The target is HigB from Victivallis, an endoribonuclease, or RNA-cutting enzyme. The sequence used here may represent a single domain of it.

Target sequence: MIESFKQKELEKFFLTGKGKIPQPVHRKRVEKILDLLDAATVPENMNFPGSGFHKLQPPTADRYAVSVSGNWRICFIFRNGNADQVEYIDYH

The binder is a 67-residue miniprotein that approaches HigB with two helices.

Starting design: NEEELKKEIAEYKAWIAASIAEIEAIENGPDANTPGGKQRIYFLQKLVVQLRKHLAQHQTALAEVQQ

Here is the predicted structure of the unmutated complex.
Amino acid sequence: MIESFKQKELEKFFLTGKGKIPQPVHRKRVEKILDLLDAATVPENMNFPGSGFHKLQPPTADRYAVSVSGNWRICFIFRNGNADQVEYIDYH
Amino acid sequence: NEEELKKEIAEYKAWIAASIAEIEAIENGPDANTPGGKQRIYFLQKLVVQLRKHLAQHQTALAEVQQ
Repeated sequence: MIESFKQKELEKFFLTGKGKIPQPVHRKRVEKILDLLDAATVPENMNFPGSGFHKLQPPTADRYAVSVSGNWRICFIFRNGNADQVEYIDYH
Repeated sequence: NEEELKKEIAEYKAWIAASIAEIEAIENGPDANTPGGKQRIYFLQKLVVQLRKHLAQHQTALAEVQQ
């Protein structure tokens, strides 16, 4: 389950459907990724087709990323069956 | 718009049906009692609950657009 978000608008979007997402085309995929993440019990549950799921450096941080579109990612810490510090960011 | 809502509703229904089918396949197969099979079933069960919430939200939104 998701324990925390780094961004208030992302948390509002997940909880209510109303927070700001930068582009409308991302809304549906972000919603699906967050649904999967809230259901996840191990980080590998986020390794679905097209996800770009990978662990971030340093490996001891237990931080992971999933692709939304282009350079946009959902990043999170996954520990003890929970996701923490969930954020939606643009990587280059 | 109404057509986007109809497409989203159909996609949620298909995803729920596929998730339930995978649960049943695991339960009827060799992994029903393995730790990996049990973990996968638990994950899919949680996913179905979340998807049904979003399906209901989209169905309500469609009904409002159609009035």

The site is mostly helical. Along it, the target presents the charged Lys28, Glu31, Lys32, Asp35 and Asp38 and the nonpolar Leu36 and Ala39. Phe14 and Thr16 lie to one side, and a loop of Ala40, Thr41 and Val42 leads on to Asn45. All structures and binding effects described here are computed estimates and would need confirming by experiment. Each step makes one swap in the working design, the best found up to that point.

## Step 1: Gln50

The first swap puts arginine in place of Gln50, which lies on the binder's second helix and hydrogen-bonds to the target's Asp35. It merits attention because it is predicted to improve binding. Arg50 forms salt bridges with the target's Asp35 and Asp38 and rests against Phe14. A long, positive side chain probably suits this acidic patch better than a neutral amide. The variant becomes the working design.

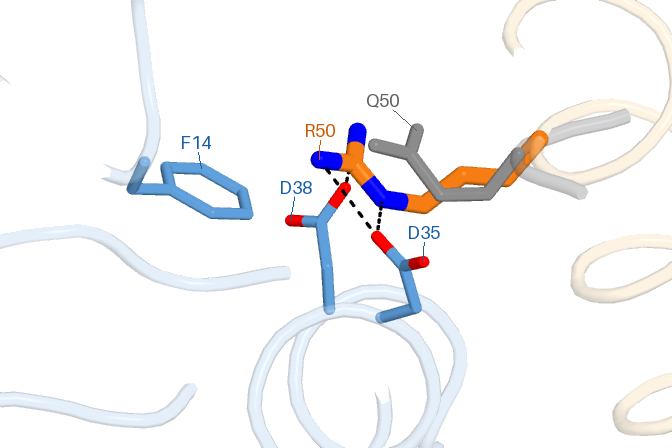
Arginine in place of Gln50 beside the target's Phe14, Asp35 and Asp38, with the old side chain gray, the new one orange and target residues blue. Dashes in these pictures mark polar contacts in a single prediction; the description keeps to bonds found in a majority of the models.

## Step 2: His54

One turn along the helix, glutamate goes in place of the binder's His54, which hydrogen-bonds to the target's Asp35. With this swap, predicted binding weakens sharply. No reliable bound structure emerges, plausibly because the new negative charge is repelled by the target's Glu31 and Asp35. The histidine stays.

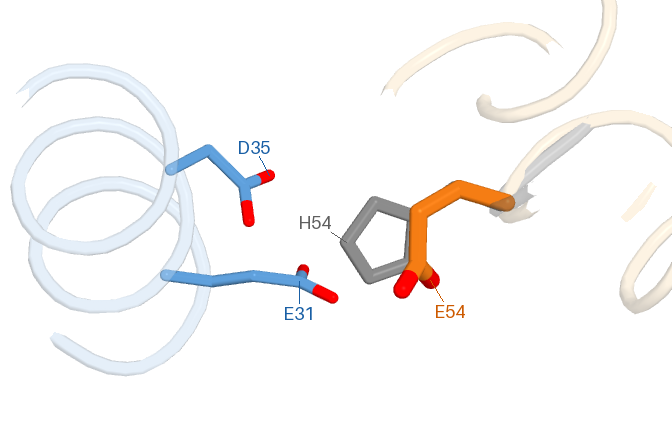
Glutamate in place of His54, laid onto the earlier pose, with the target's Glu31 and Asp35.

## Step 3: Tyr42

Tryptophan is tried in place of Tyr42, a second-helix residue lying against Thr41 in the target's loop. The variant is predicted to bind less strongly and is set aside. Trp42 still meets Thr41, so the larger ring finds no new partner, and the contacts do not explain the loss.

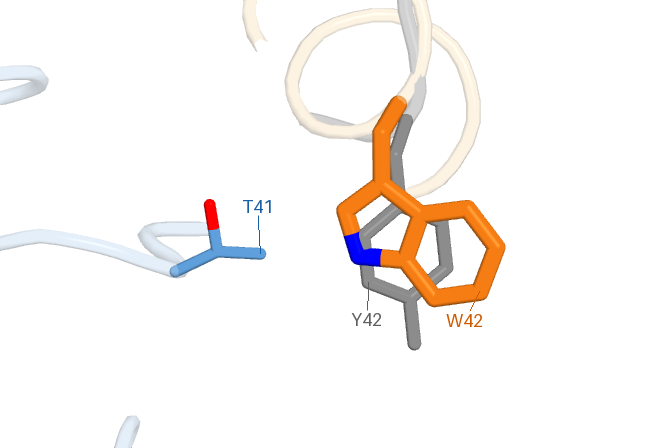
Tryptophan in place of Tyr42, with the target's Thr41.

## Step 4: Arg40

Isoleucine goes in place of Arg40, which sits on the binder's second helix and only grazes the target's Asn45. The swap is notable because it greatly impairs predicted binding, and it is dropped. The variant cannot be placed on the target with confidence. So faint a contact does not account for this, although the arginine's charge or its support of the helix may matter.

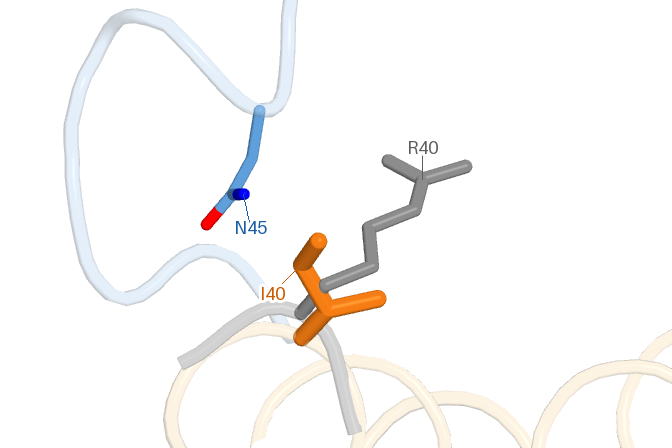
Isoleucine in place of Arg40, with the target's Asn45.

## Step 5: Arg40

Next comes asparagine in place of the same arginine at the edge of the target's Asn45. With asparagine, modelled binding weakens, though less than with isoleucine. Asn40 brushes Asn45 just as lightly, so again the contacts offer no explanation. Both replacements lack a positive charge and favor helices less than arginine does, and either could contribute. Arg40 is retained.

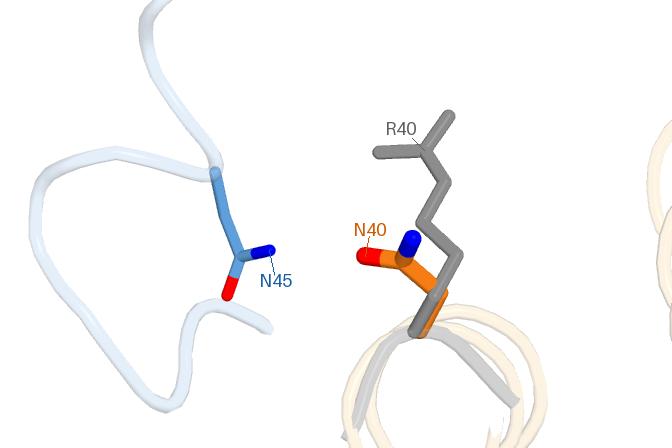
Asparagine in place of Arg40, with the target's Asn45.

## Step 6: Phe43

This step puts tryptophan in place of Phe43, whose ring projects from the binder's second helix onto the target's Ala39, Ala40 and Asn45. The variant is expected to bind far less strongly and is discarded. It has no dependable bound arrangement, perhaps because the double ring is too bulky for the space beside the alanines.

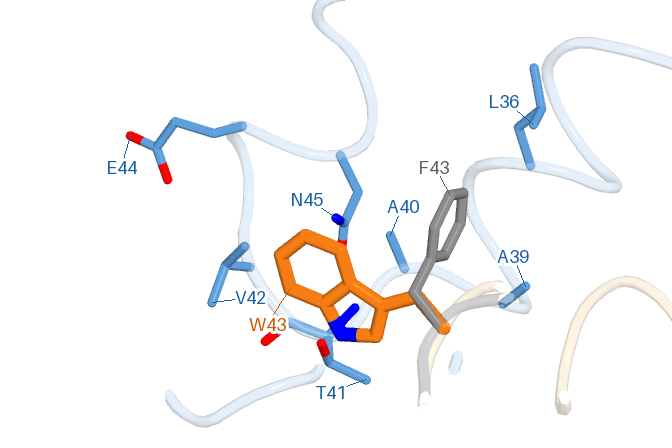
Tryptophan in place of Phe43, laid onto the earlier pose, with target residues including Ala39, Ala40 and Asn45.

## Step 7: Phe43

Glutamine is then tried in place of Phe43, over the same alanines and Asn45 of the target. The swap is instructive because it severely impairs predicted binding, leaving the position of the binder uncertain. Glutamine is smaller than phenylalanine, so bulk is unlikely to be the cause. More probably its polar amide is a poor cover for the alanine methyl groups. Phenylalanine stays.

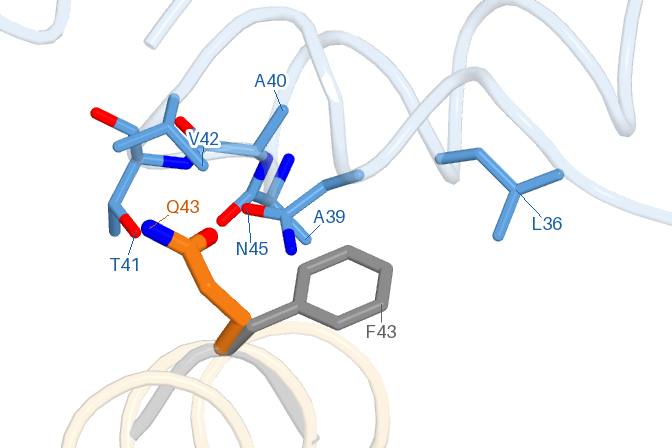
Glutamine in place of Phe43, laid onto the earlier pose, with target residues including Ala39, Ala40 and Asn45.

## Step 8: Leu47

Tyrosine goes in place of the binder's Leu47, one turn beyond Phe43 and in contact with the target's Leu36 and Ala39. With tyrosine, computed binding weakens greatly, and the swap is rejected. No convincing complex is obtained. A long, rigid ring with a polar tip may crowd a nonpolar spot that leucine already fills.

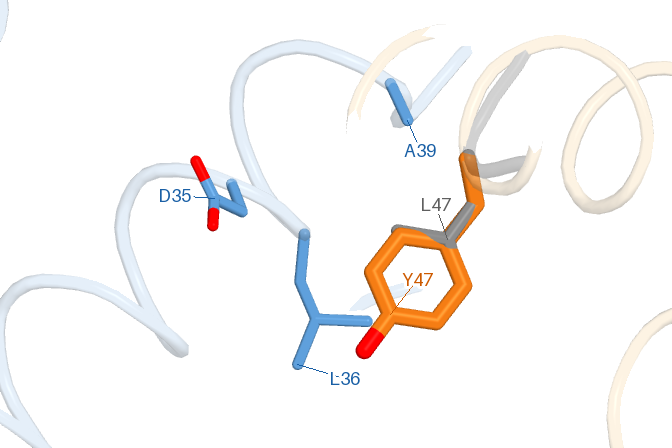
Tyrosine in place of Leu47, laid onto the earlier pose, with the target's Asp35, Leu36 and Ala39.

## Step 9: Phe43

Lysine in place of Phe43 changes the side chain that covers the target's Ala39, Ala40 and Asn45. This variant is predicted to bind much less strongly and is not kept. Its placement is unreliable. Despite its hydrocarbon stem, lysine ends in a charge that is probably costly to shield from water here.

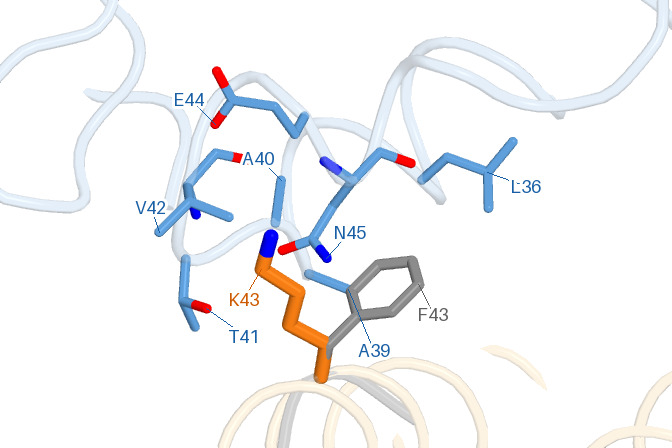
Lysine in place of Phe43, laid onto the earlier pose, with target residues including Ala39, Ala40 and Asn45.

## Step 10: Lys46

Serine goes in place of Lys46, which leans from the binder's second helix onto the target's Ala39. The swap deserves note because it strongly impairs modelled binding, so lysine remains. Ser46 still touches Ala39, leaving the size of the loss unexplained by contacts. Serine may cover less surface, weaken the helix or forgo a general attraction to the target's nearby Asp38.

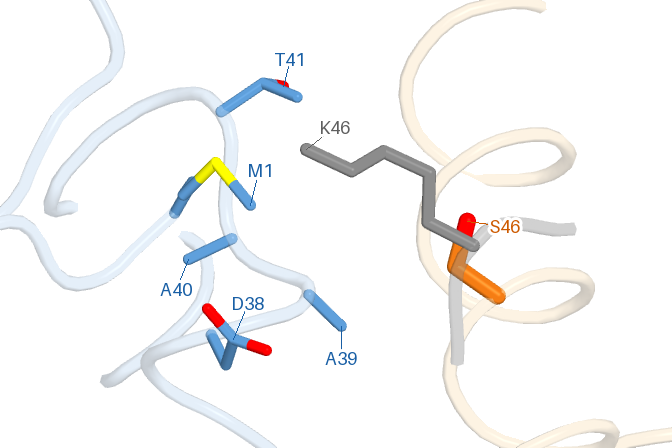
Serine in place of Lys46, with target residues including Asp38, Ala39 and Thr41.

## Step 11: Lys7

On the binder's first helix, glutamate goes in place of Lys7, which has no consistent contact with the target. With glutamate, predicted binding improves. Glu7 forms a salt bridge with the target's Lys28, so reversing the charge probably turns an idle or mildly repelled residue into an attractive one. The swap joins Arg50 in the working design.

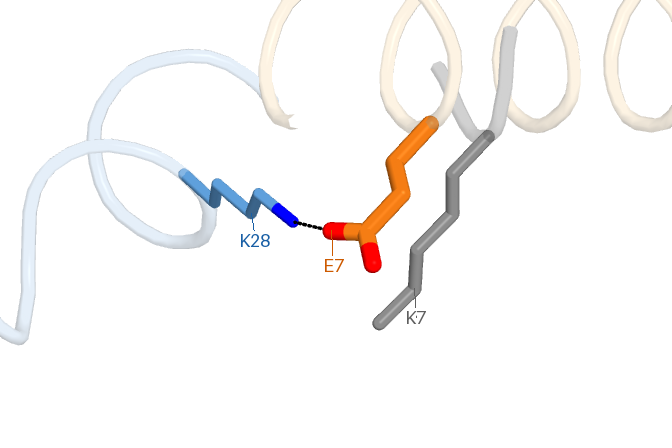
Glutamate in place of Lys7, with the target's Lys28.

## Step 12: Phe43

Tyrosine in place of Phe43 adds a hydroxyl to the ring that lies on the target's Ala39, Ala40 and Asn45. The variant is expected to bind far less strongly and is left behind. No trustworthy bound structure is found. That so small an addition matters suggests a close fit, with little room for extra length or a polar group.

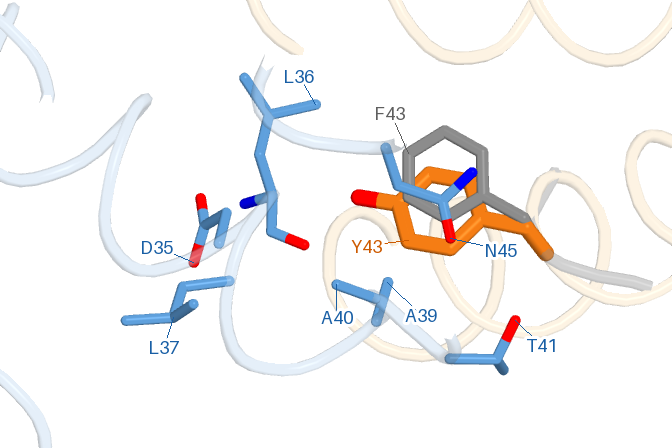
Tyrosine in place of Phe43, laid onto the earlier pose, with target residues including Leu36, Ala39, Ala40 and Asn45.

## Step 13: His54

Arginine is tried in place of the binder's His54, which at this stage hydrogen-bonds to the target's Glu31 and Asp35. The swap is of interest because it greatly improves predicted binding, and it is carried forward. Arg54 lies against both acids, forms a salt bridge with Asp35 and hydrogen-bonds to the backbone of the target's Phe14. Elsewhere, the binder's Tyr12 settles against the target's Lys32, and its Gln57 meets Thr16 and hydrogen-bonds to that residue's backbone. Positive charge and longer reach are the likely causes, consistent with the opposite effect of glutamate here.

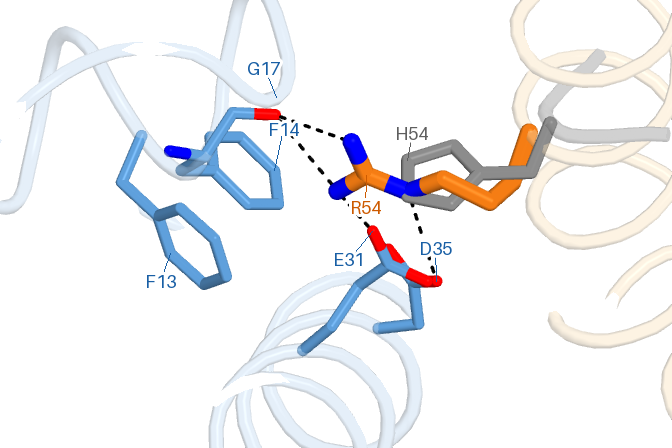
Arginine in place of His54, with target residues including Phe14, Glu31 and Asp35.

## Step 14: Glu8

Asparagine goes in place of Glu8, a first-helix residue that touches the target's Lys28 but also lies near the like charge of Glu31. With asparagine, computed binding holds about steady, and the working design is unchanged. Asn8 only skims Lys28. The binder's Arg54 gains a salt bridge to Glu31, while its Tyr12 loses contact with Lys32. Relief from repulsion may roughly offset the lost packing.

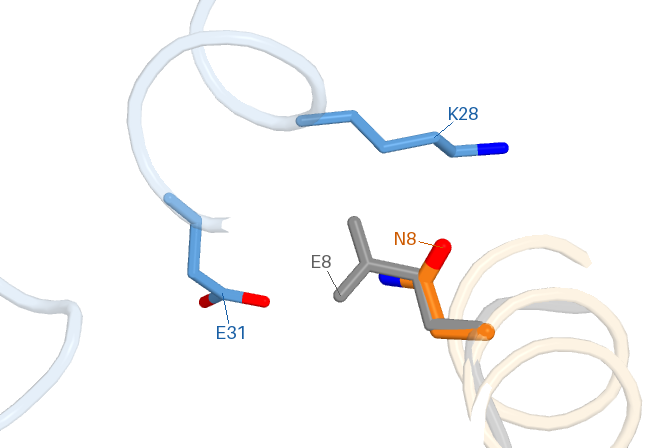
Asparagine in place of Glu8, with the target's Lys28 and Glu31.

## Step 15: Glu11

Valine is tried in place of the binder's Glu11, which now forms a salt bridge with the target's Lys32. The variant is predicted to bind about as strongly and is not adopted. Val11 hardly reaches Lys32, but the binder's Glu8 takes up salt bridges with Lys28 and Lys32. Glu7 loses its bridge to Lys28, and hydrogen bonds from Tyr12 to the target's Asp35 and from Gln57 to the target's Thr16 disappear. The neighboring glutamates seem able to stand in for one another.

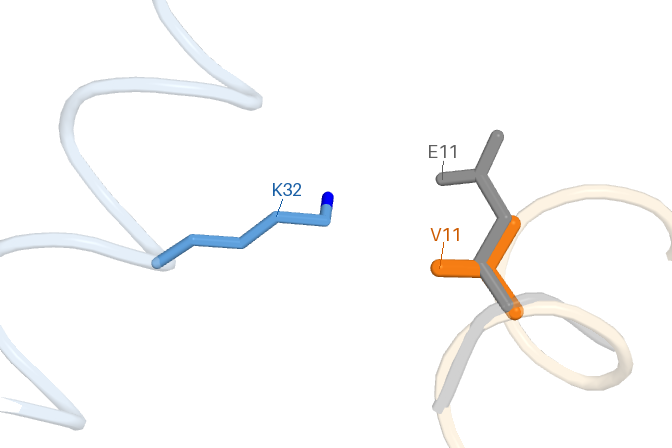
Valine in place of Glu11, with the target's Lys32.

## Step 16: Thr60

Isoleucine goes in place of Thr60, which lies far along the binder's second helix and makes no lasting contact with the target. The swap is informative because it scarcely moves predicted binding. Ile60 is no more engaged, so the added nonpolar surface apparently has nothing to meet. Threonine is kept.

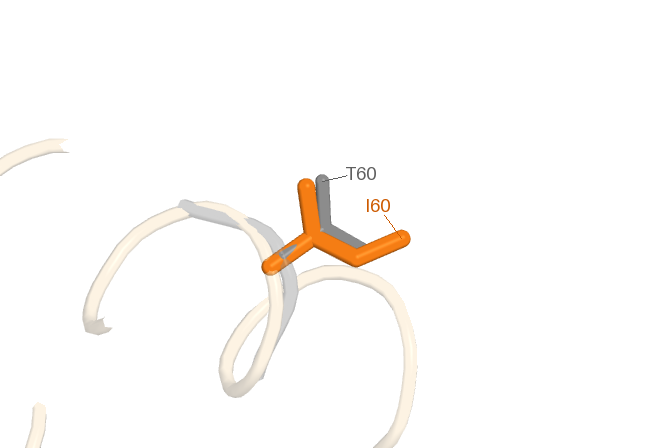
Isoleucine in place of Thr60, with no target residue near enough to be drawn.

## Step 17: Phe43

Valine in place of Phe43 shortens the side chain facing the target's Ala39, Ala40 and Asn45. With valine, modelled binding weakens, though less than with the other replacements here, and the swap is declined. Val43 touches Thr41 and Asn45 but leaves the alanines. The binder's Lys46 loses the target's Thr41 and Arg50 loses its salt bridge to Asp38, although Arg54 gains one to Glu31. Valine is probably better tolerated because it is nonpolar and compact, yet too short to do the ring's job.

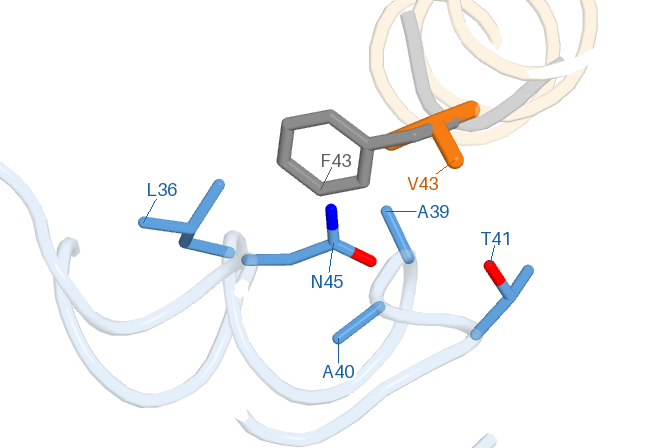
Valine in place of Phe43, with target residues including Ala39, Ala40, Thr41 and Asn45.

## Step 18: Arg54

Tryptophan goes in place of the binder's Arg54, which engages the target's Glu31, Asp35 and Phe14 backbone. The variant is expected to bind far less strongly, so arginine stays. No well-defined complex emerges. A bulky, uncharged ring cannot form the salt bridge and probably fits poorly among the acids.

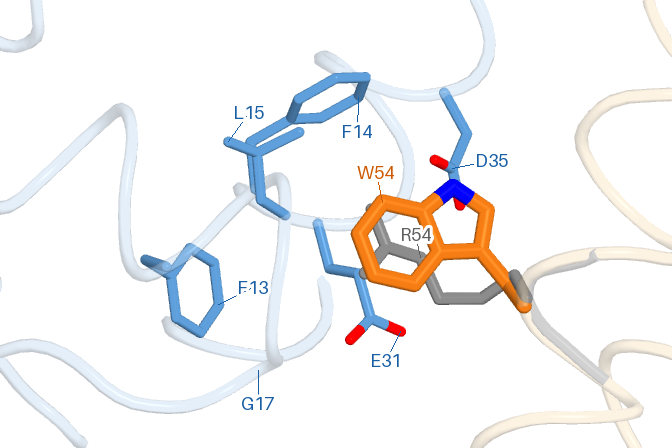
Tryptophan in place of Arg54, laid onto the earlier pose, with target residues including Phe14, Glu31 and Asp35.

## Step 19: Gln57

Leucine is tried in place of Gln57, a second-helix residue that rests on the target's Thr16 and hydrogen-bonds to its backbone. The swap is worth noting because it leaves predicted binding about where it was. Leu57 keeps the contact with Thr16 without the hydrogen bond. The binder's Arg54 gains a salt bridge to Glu31, and its Tyr12 slips off Lys32. The hydrogen bond therefore appears dispensable, and with no gain the glutamine is retained.

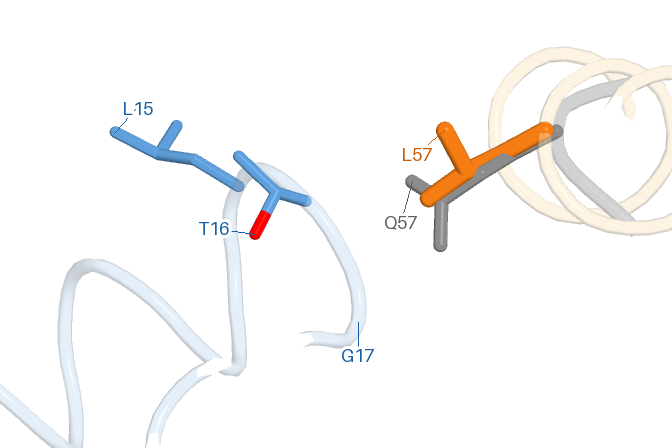
Leucine in place of Gln57, with the target's Leu15, Thr16 and Gly17.

## The resulting design

The best design overall carries glutamate in place of Lys7, arginine in place of Gln50 and arginine in place of His54. It is predicted to bind far better than the starting design, and its interface is modelled with confidence.

Final design: NEEELKEEIAEYKAWIAASIAEIEAIENGPDANTPGGKQRIYFLQKLVVRLRKRLAQHQTALAEVQQ

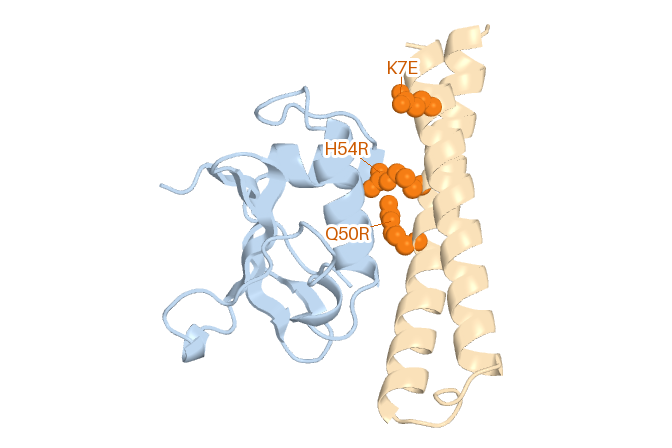
The whole final complex, with the target pale blue, the binder pale orange and the side chains that differ from the start as orange spheres.

## What HigB wants from a binder

The predictions favor charges matched to the site. The target's Glu31, Asp35 and Asp38 are best met by arginines at binder positions 50 and 54, with acidic or bulky aromatic side chains avoided at 54. The target's Lys28 and Lys32 favor glutamates on the first helix. One at position 7 helps, while either Glu8 or Glu11 can be replaced singly with little predicted effect. Nearby, the binder's Tyr12 and Trp15 also contact the target but remain untested.

Over the target's Leu36, Ala39 and Ala40, the predictions favor a close nonpolar fit from Phe43 and Leu47. Larger, polar or charged side chains are to be avoided at 43, where even valine costs something, as is tyrosine at 47. The binder's Arg40, Tyr42 and Lys46 are best left as they are, although their contacts do not show why. Positions 57 and 60 appear more permissive, but making them more nonpolar brings no predicted gain.